Biochemist: Our target is a plasmid stabilization protein from Paraburkholderia: MTHRVVILESAEDDIREIRRYVVSQFGQNTWSQTWSTLKQTIRRLADFPDSGGRVDELRELNMIQFRQVISGANRVVYQVADDMVYVHVVCDSRMDLTALLHRRLLRSI

The starting binder is a 115-residue nanobody: QLQLVESGGGLVQAGGSMRLSCAASRNVGLDIMGWHRQAPGKQRELVAKIWYGIKLYADSVKGRFTISRDNTKNTVYLQMNSLKVEDTAVYYCAALLLVTGKSYWGQGTQVTVSS

Folding the sequences together gives this model.
Amino acid sequence: MTHRVVILESAEDDIREIRRYVVSQFGQNTWSQTWSTLKQTIRRLADFPDSGGRVDELRELNMIQFRQVISGANRVVYQVADDMVYVHVVCDSRMDLTALLHRRLLRSI
Amino acid sequence: QLQLVESGGGLVQAGGSMRLSCAASRNVGLDIMGWHRQAPGKQRELVAKIWYGIKLYADSVKGRFTISRDNTKNTVYLQMNSLKVEDTAVYYCAALLLVTGKSYWGQGTQVTVSS
């Protein structure tokens, strides 16, 4: 069964931040390759929603339904609900995910 | 379109407790939910926010207020203990829909704490 993949506004913001960094440090060609790989990784979740691994650092936050996949130096953190895949975070795989999520909540409404 | 309806406000003596409810017109389990308040002559301020198991509180209410949610009822709660006269305000429920980035607000419920 094919799922519908939705990139949440927060993840779109993450992607824009990665683009700014990659273009600034490595140029447009490197961004084009990074984006191509990232798109492919996200698109595969429509057919393989369960392919991602556990996100162990999120267990204490009652976020056990979240999974992650790696795309180059980045990770994509997503949630499967019914026939949907919600992409919540795209970040450098070394980033402290728990700290990121707390900052995100602090800055929200 | 999302509608948020607060209930549970009223008059309470200082030191007492009160629980507010916010019913959402549809599933908001994905989204950030919160409580804000506005006292007369003051700006609206954050009270508490919740997203899954992550909870944040304003310093002025830490240890006294607890935010929680029941996704089966599409309802968010604010348990307010050890109430102070300074907690007197109109309390608003808020939602940030993560898919669209849009925010929604309820009409508010009055909480009055008397000494």
């Amino acid at each position: 069964m094919t799922h519908r993949v939705v990139i949440l506004e927060s993840a779109e913001d993450d992607i824009r931040e990665i683009r700014r960094y990659v273009v600034s440090q490595f140029g447009q060609n490197t961004w084009s390759q990074t984006w191509s790989t990232l798109k492919q990784t996200i698109r595969r979740l429509a057919d393989f929603p369960d392919s991602g691994g556990r996100v162990d650092e999120l267990r204490e936050l009652n976020m056990i339904q979240f999974r992650q996949v790696i795309s180059g130096a980045n990770r994509v953190v997503y949630q499967v609900a019914d026939d949907m895949v919600y992409v919540h975070v795209v970040c450098d795989s070394r980033m402290d995910l728990t700290a990121l999520l707390h900052r995100r909540l602090l800055r929200s409404i | 379109q999302l509608q948020l309806v607060e209930s549970g406000g009223g008059l309470v003596q200082a030191g007492g407790s009160m629980r507010l409810s916010c019913a959402a017109s549809r599933n908001v389990g994905l989204d950030i939910m919160g409580w804000h308040r506005q006292a007369p002559g003051k700006q609206r301020e954050l009270v508490a926010k919740i997203w899954y198991g992550i909870k944040l509180y304003a310093d002025s209410v830490k240890g006294r207020f607890t935010i929680s949610r029941d996704n089966t009822k599409n309802t968010v709660y604010l348990q307010m203990n050890s109430l102070k006269v300074e907690d007197t305000a109109v309390y608003y429920c808020a939602a940030l829909l993560l898919v669209t980035g849009k925010s929604y607000w309820g009409q508010g419920t009055q909480v009055t704490v008397s000494s």

How does it sit on the target?

Structural biologist: All structures and binding effects here are predictions, as none of these binders has been made or tested. Numbering runs sequentially along each chain, without an antibody scheme. The binder's CDR2 lies against a largely hydrophobic surface that includes target M63, F66, L101 and L105. CDR1 and CDR3 reach target L8 and the chain's end, S108 and I109.

Biochemist: The first round changes the binder's I to L at position 32, I to L at 54 and A to W at 94. Would that tighten or loosen its grip?

Structural biologist: I32, in CDR1, touches target L105 and S108. I54, in CDR2, nestles among target L61, M63, L101, H102 and L105, while A94, in CDR3, grazes target I109. The substitutions are predicted to loosen the grip greatly. No reliable pose emerges, and the blame can't be assigned to any one.

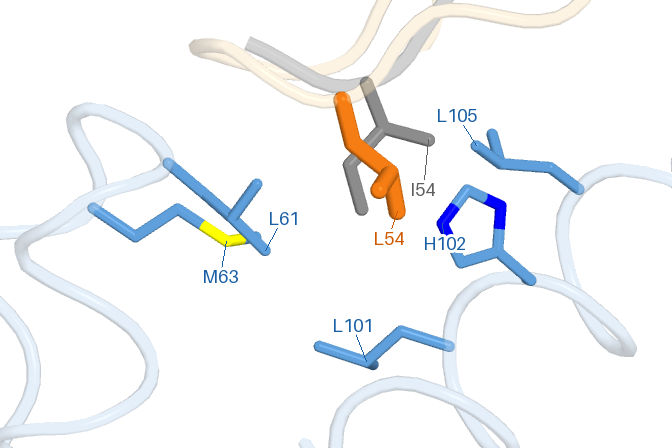
I to L at position 54 beside target L61, M63, L101, H102 and L105, with the old side chain gray, the new orange and the target blue. In every panel, a dashed line is a polar contact in that particular model; the text counts only contacts that most of the models share.

Biochemist: What's the likely effect of W to D at position 51?

Structural biologist: This CDR2 tryptophan rests against target M63, H88 and L101. A large loss in binding is predicted, with no dependable pose. A small, charged side chain probably can't replace a broad ring on that nonpolar surface.

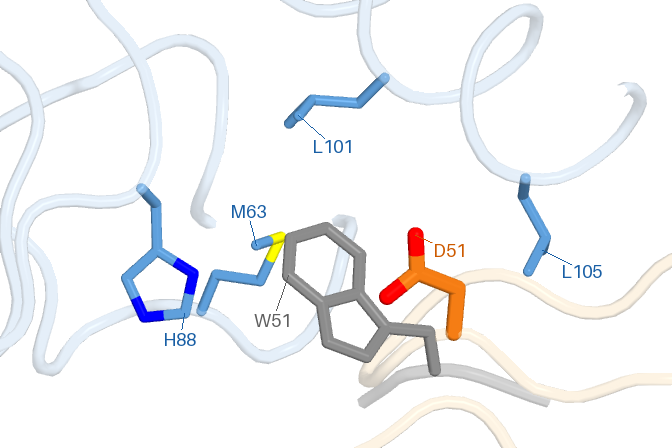
W to D at position 51, overlaid on the earlier pose, with target M63, H88, L101 and L105.

Biochemist: Does I to L at position 32, with T to S at 100, impair binding?

Structural biologist: I32 meets target L105 and S108, and T100, in CDR3, only brushes target E9. Yes, predicted binding is severely impaired, and the placement becomes uncertain. Both variants with leucine at 32 fare badly, which suggests that branching matters there, though neither isolates it.

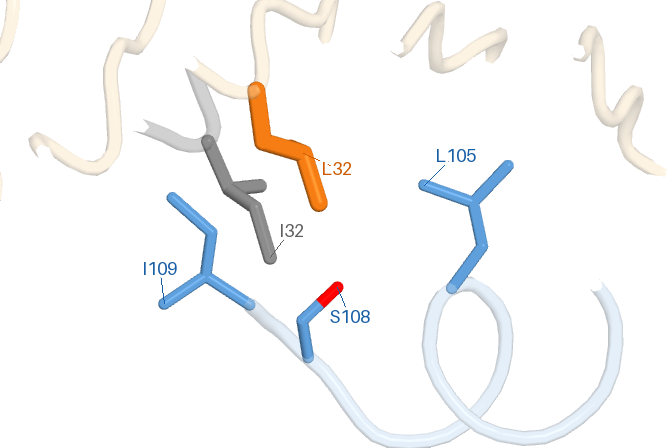
I to L at position 32 beside target L105, S108 and I109.

Biochemist: Say what K to L at position 49 does to the interaction.

Structural biologist: K49, in CDR2, hydrogen-bonds to the target backbone at L105, L106, S108 and I109. The modelled interaction loosens drastically, leaving no convincing pose. Lysine probably caps the exposed carbonyls where the target's helix ends, which leucine cannot do.

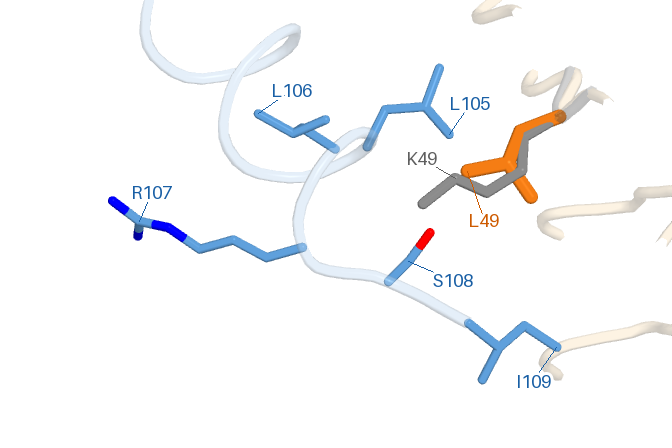
K to L at position 49, overlaid on the earlier pose, with target L105 through I109.

Biochemist: Would you keep or drop I to N at position 54?

Structural biologist: That removes the isoleucine lying between target L61 and L105. Either way; predicted binding hardly moves, so the start remains our working design. N54 makes no steady contact, and the pose shifts. Binder K49 loses two backbone bonds and W51 leaves target M63, but binder R26 gains contacts with target E9 and S10 and a salt bridge to D13, which may compensate.

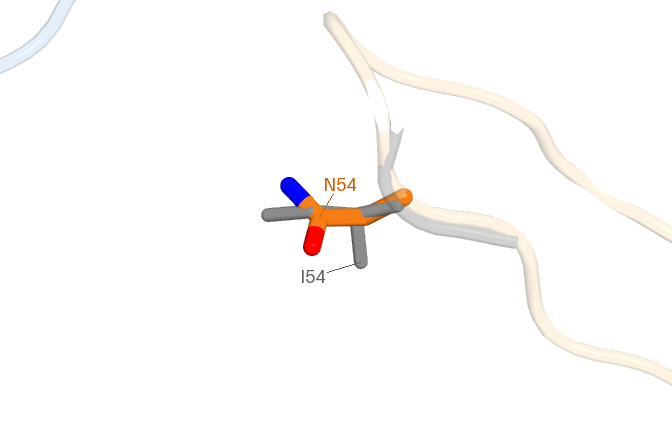
I to N at position 54, with the old binder overlaid on the new pose and no target residue near enough to draw.

Biochemist: Would Y to M at position 52, I to H at 54 and G to R at 101 tighten or loosen the grip?

Structural biologist: Y52, in CDR2, lies against target M63 and F66 and hydrogen-bonds to Q79. I54 occupies its hydrophobic patch, and G101, in CDR3, skims target E9. The predicted grip is far looser, with no trustworthy pose. Disturbing two CDR2 contacts together may be responsible.

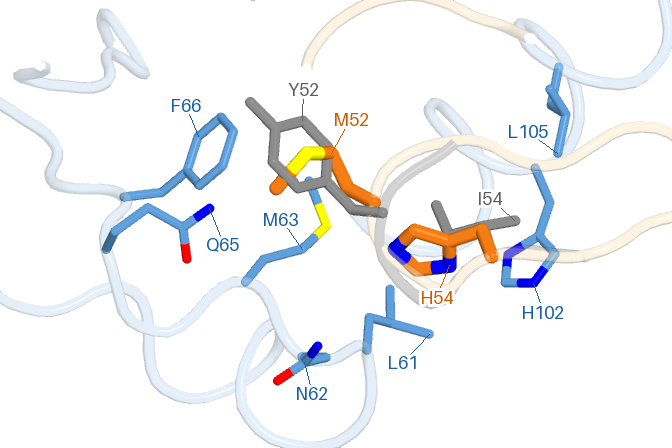
I to H at position 54 and Y to M at 52, overlaid on the earlier pose, near target L61, M63, F66 and L105.

Biochemist: What's the likely effect of Y to D at position 52, G to Q at 53 and L to P at 96?

Structural biologist: Y52 covers target M63 and F66, G53 shares a backbone hydrogen bond with target L61, and L96, in CDR3, touches target I109. A heavy loss in binding is expected. No pose is clear, but charge against nonpolar residues or proline's constraint on the backbone could each hurt.

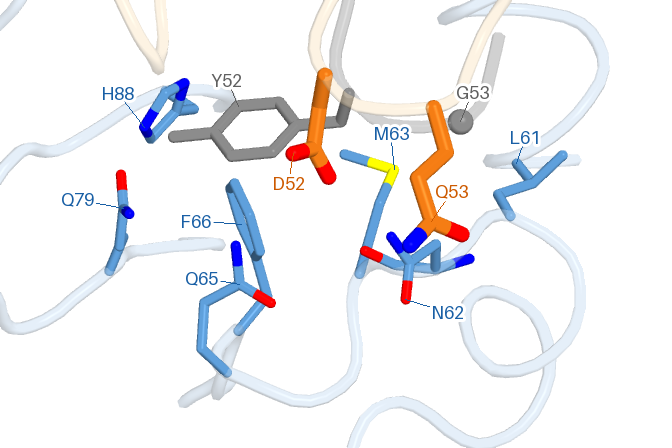
Y to D at position 52 and G to Q at 53, overlaid on the earlier pose, near target L61, M63, F66 and Q79.

Biochemist: Does L to I at position 96, alone, impair binding?

Structural biologist: L96 leans on target I109. Yes, computed binding falls steeply, and the binder has no assured placement. The two side chains are isomers, so shape probably matters here beyond hydrophobicity.

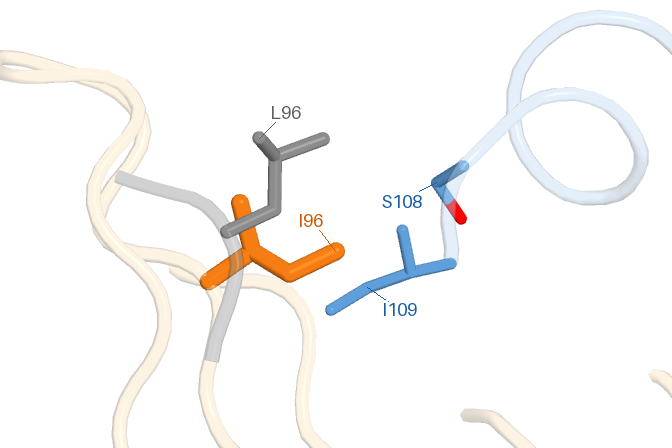
L to I at position 96 beside target S108 and I109.

Biochemist: Say what Y to Q at position 52 and K to T at 55 do to the interaction.

Structural biologist: Y52 contacts target M63, F66 and Q79, while K55 scarcely reaches target L105. The pair tightens the predicted interaction, and both enter the working design. Q52 stays against target M63 and F66 without the Q79 hydrogen bond, and T55 just brushes target H102 and L105. These contacts don't explain the gain.

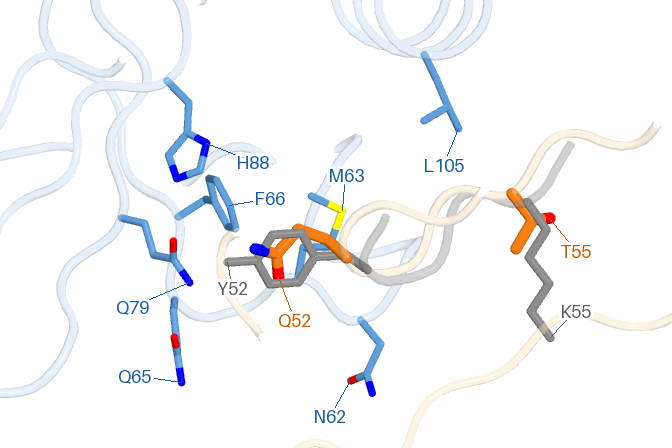
Y to Q at position 52 and K to T at 55 near target M63, F66, Q79 and L105.

Biochemist: Would you keep or drop G to M at position 53?

Structural biologist: In the working design, G53 only grazes target L61 and M63. Keep the substitution; predicted binding improves greatly, so it carries forward. The new methionine settles against target M63, probably burying nonpolar surface that glycine leaves exposed.

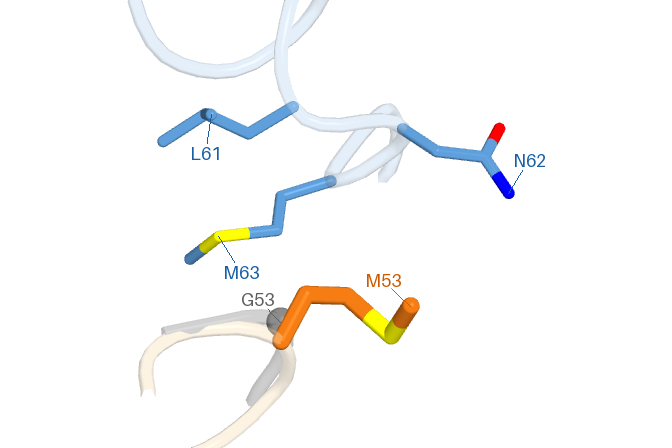
G to M at position 53 beside target L61, N62 and M63.

Biochemist: Would L to Y at position 98 tighten or loosen the grip?

Structural biologist: L98, in CDR3, touches target L8 and shares a backbone hydrogen bond with E9. The modelled grip loosens, so leucine stays. Y98 retains both contacts and adds target S10, but binder I32 loses target S108 and binder V99 loses target L8. The ring may nudge them away.

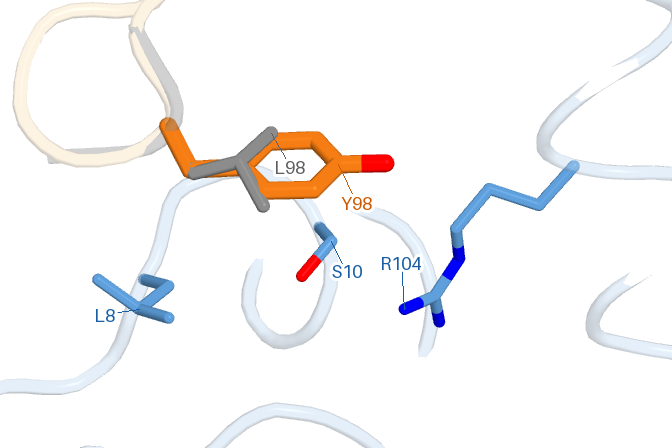
L to Y at position 98 beside target L8, S10 and R104.

Biochemist: What's the likely effect of I to W at position 54 with L to M at 98?

Structural biologist: I54 now contacts target L61, M63, L101 and H102, and L98 holds target L8 and E9. A loss in binding is predicted. M98 preserves leucine's contacts and W54 adds target T98 and L105, but binder W51 loses target H88. The extra bulk may unsettle neighbouring packing, though neither substitution is isolated.

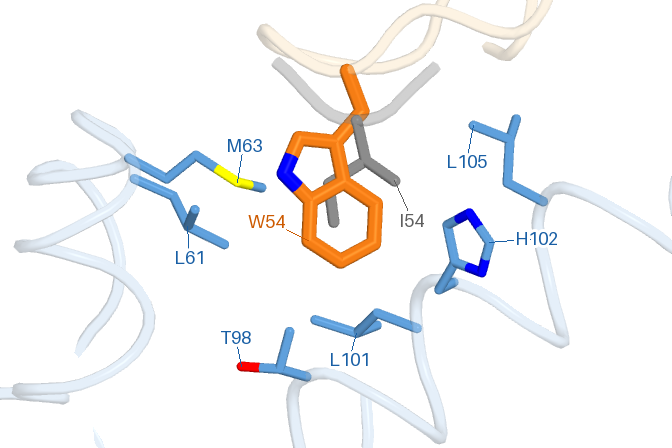
I to W at position 54 among target L61, M63, T98, L101, H102 and L105.

Biochemist: Does I to M at position 50, with I to Y at 54, impair binding?

Structural biologist: I50 has only glancing contact with target L105, while I54 sits against target M63 and its neighbours. Yes, predicted binding is badly impaired, without a credible pose. Tyrosine may fit poorly, or methionine may alter how CDR2 is supported.

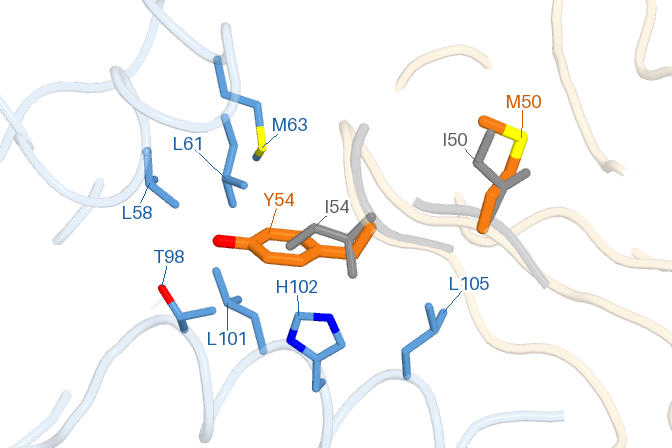
I to Y at position 54 and I to M at 50, overlaid on the earlier pose, near target L61, M63, L101 and L105.

Biochemist: Say what Q to F at position 52, L to I at 56 and L to E at 98 do to the interaction.

Structural biologist: Q52 touches target M63 and F66 and now hydrogen-bonds to Q65. L56 rests on target L105 and L106, and L98 holds target L8 and E9. The computed interaction tightens, and all three join the working design.

F52 spreads across target M63, Q65, F66 and H88, and I56 keeps leucine's partners. E98 retains the old contacts and adds hydrogen bonds to target S10's backbone and side chain. Binder W51 and I54 gain target L105, although I54 leaves target L61 and binder K49 loses two backbone bonds. The aromatic packing and new hydrogen bonds could both contribute.

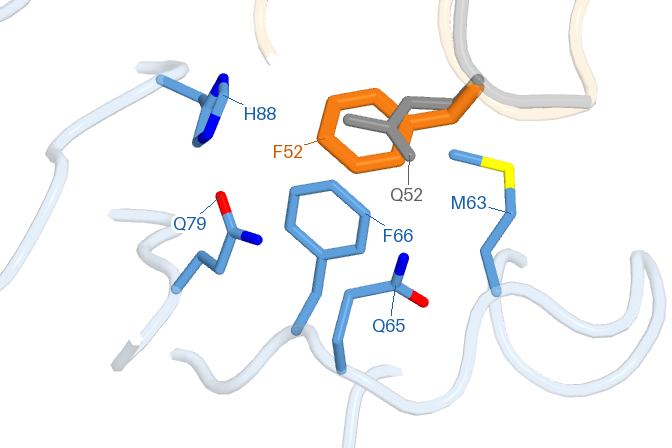
Q to F at position 52 among target M63, Q65, F66, Q79 and H88.

Biochemist: Would you keep or drop I to T at position 54?

Structural biologist: I54 now touches target M63, L101, H102 and L105. Drop it; predicted binding suffers greatly, and no pose is reliable. Smaller, more polar threonine probably gives up packing, perhaps without the compensating shift that accompanies asparagine in the starting design.

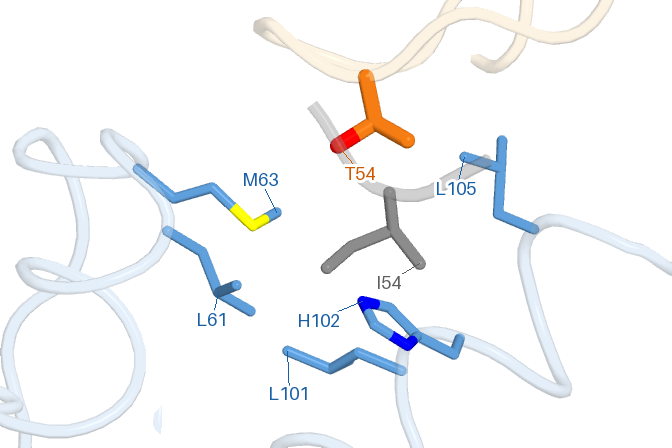
I to T at position 54 among target L61, M63, L101, H102 and L105.

Biochemist: Would M to V at position 53 with I to N at 54 tighten or loosen the grip?

Structural biologist: Both old residues touch target M63, and I54 also meets the helix bearing target L105. The predicted grip loosens sharply, with no well-defined pose. Asparagine is tolerated in an earlier round, so the cause could be valine, the changed background or their combination.

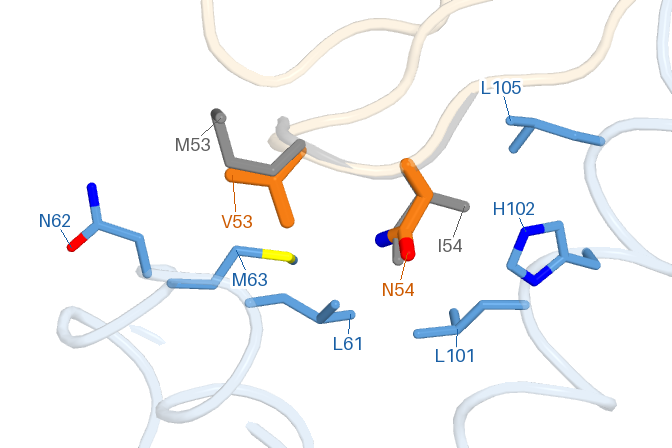
I to N at position 54 and M to V at 53, overlaid on the earlier pose, near target L61, M63, H102 and L105.

Biochemist: Which design comes out best overall?

Structural biologist: The one carrying F52, M53, T55, I56 and E98, with a confidently modelled interface and far better predicted binding than the start: QLQLVESGGGLVQAGGSMRLSCAASRNVGLDIMGWHRQAPGKQRELVAKIWFMITIYADSVKGRFTISRDNTKNTVYLQMNSLKVEDTAVYYCAALLEVTGKSYWGQGTQVTVSS

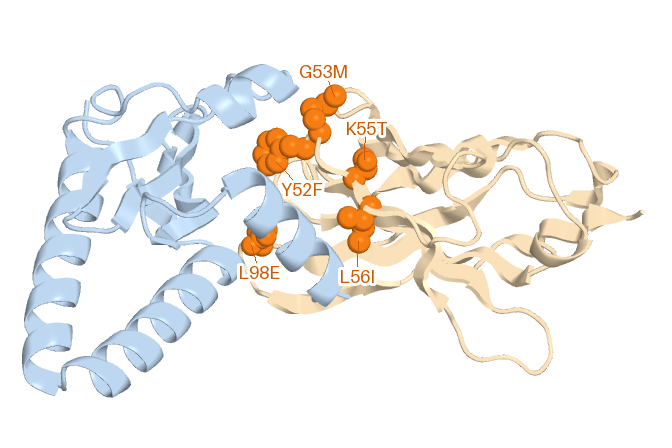
The final complex, with the target pale blue, the binder pale orange and side chains that differ from the start as orange spheres.

Biochemist: So what does this target want from a binder?

Structural biologist: The predictions favor a hydrophobic CDR2 over target M63, F66 and the L101 to L106 stretch: tryptophan at 51, methionine at 53 and isoleucine at 54. They also favor lysine at 49 to bond with the target's backbone, and leucine at 96 against target I109. Phenylalanine at 52, isoleucine at 56 and a glutamate at 98 that reaches target S10 are supported as a group.

They argue against aspartate at 51, leucine at 49, threonine at 54 and tyrosine at 98. Aromatics at 54 and leucine at 32 are suspect, though seen only in combinations. Even a substitution as mild as L to I at position 96 is one to avoid.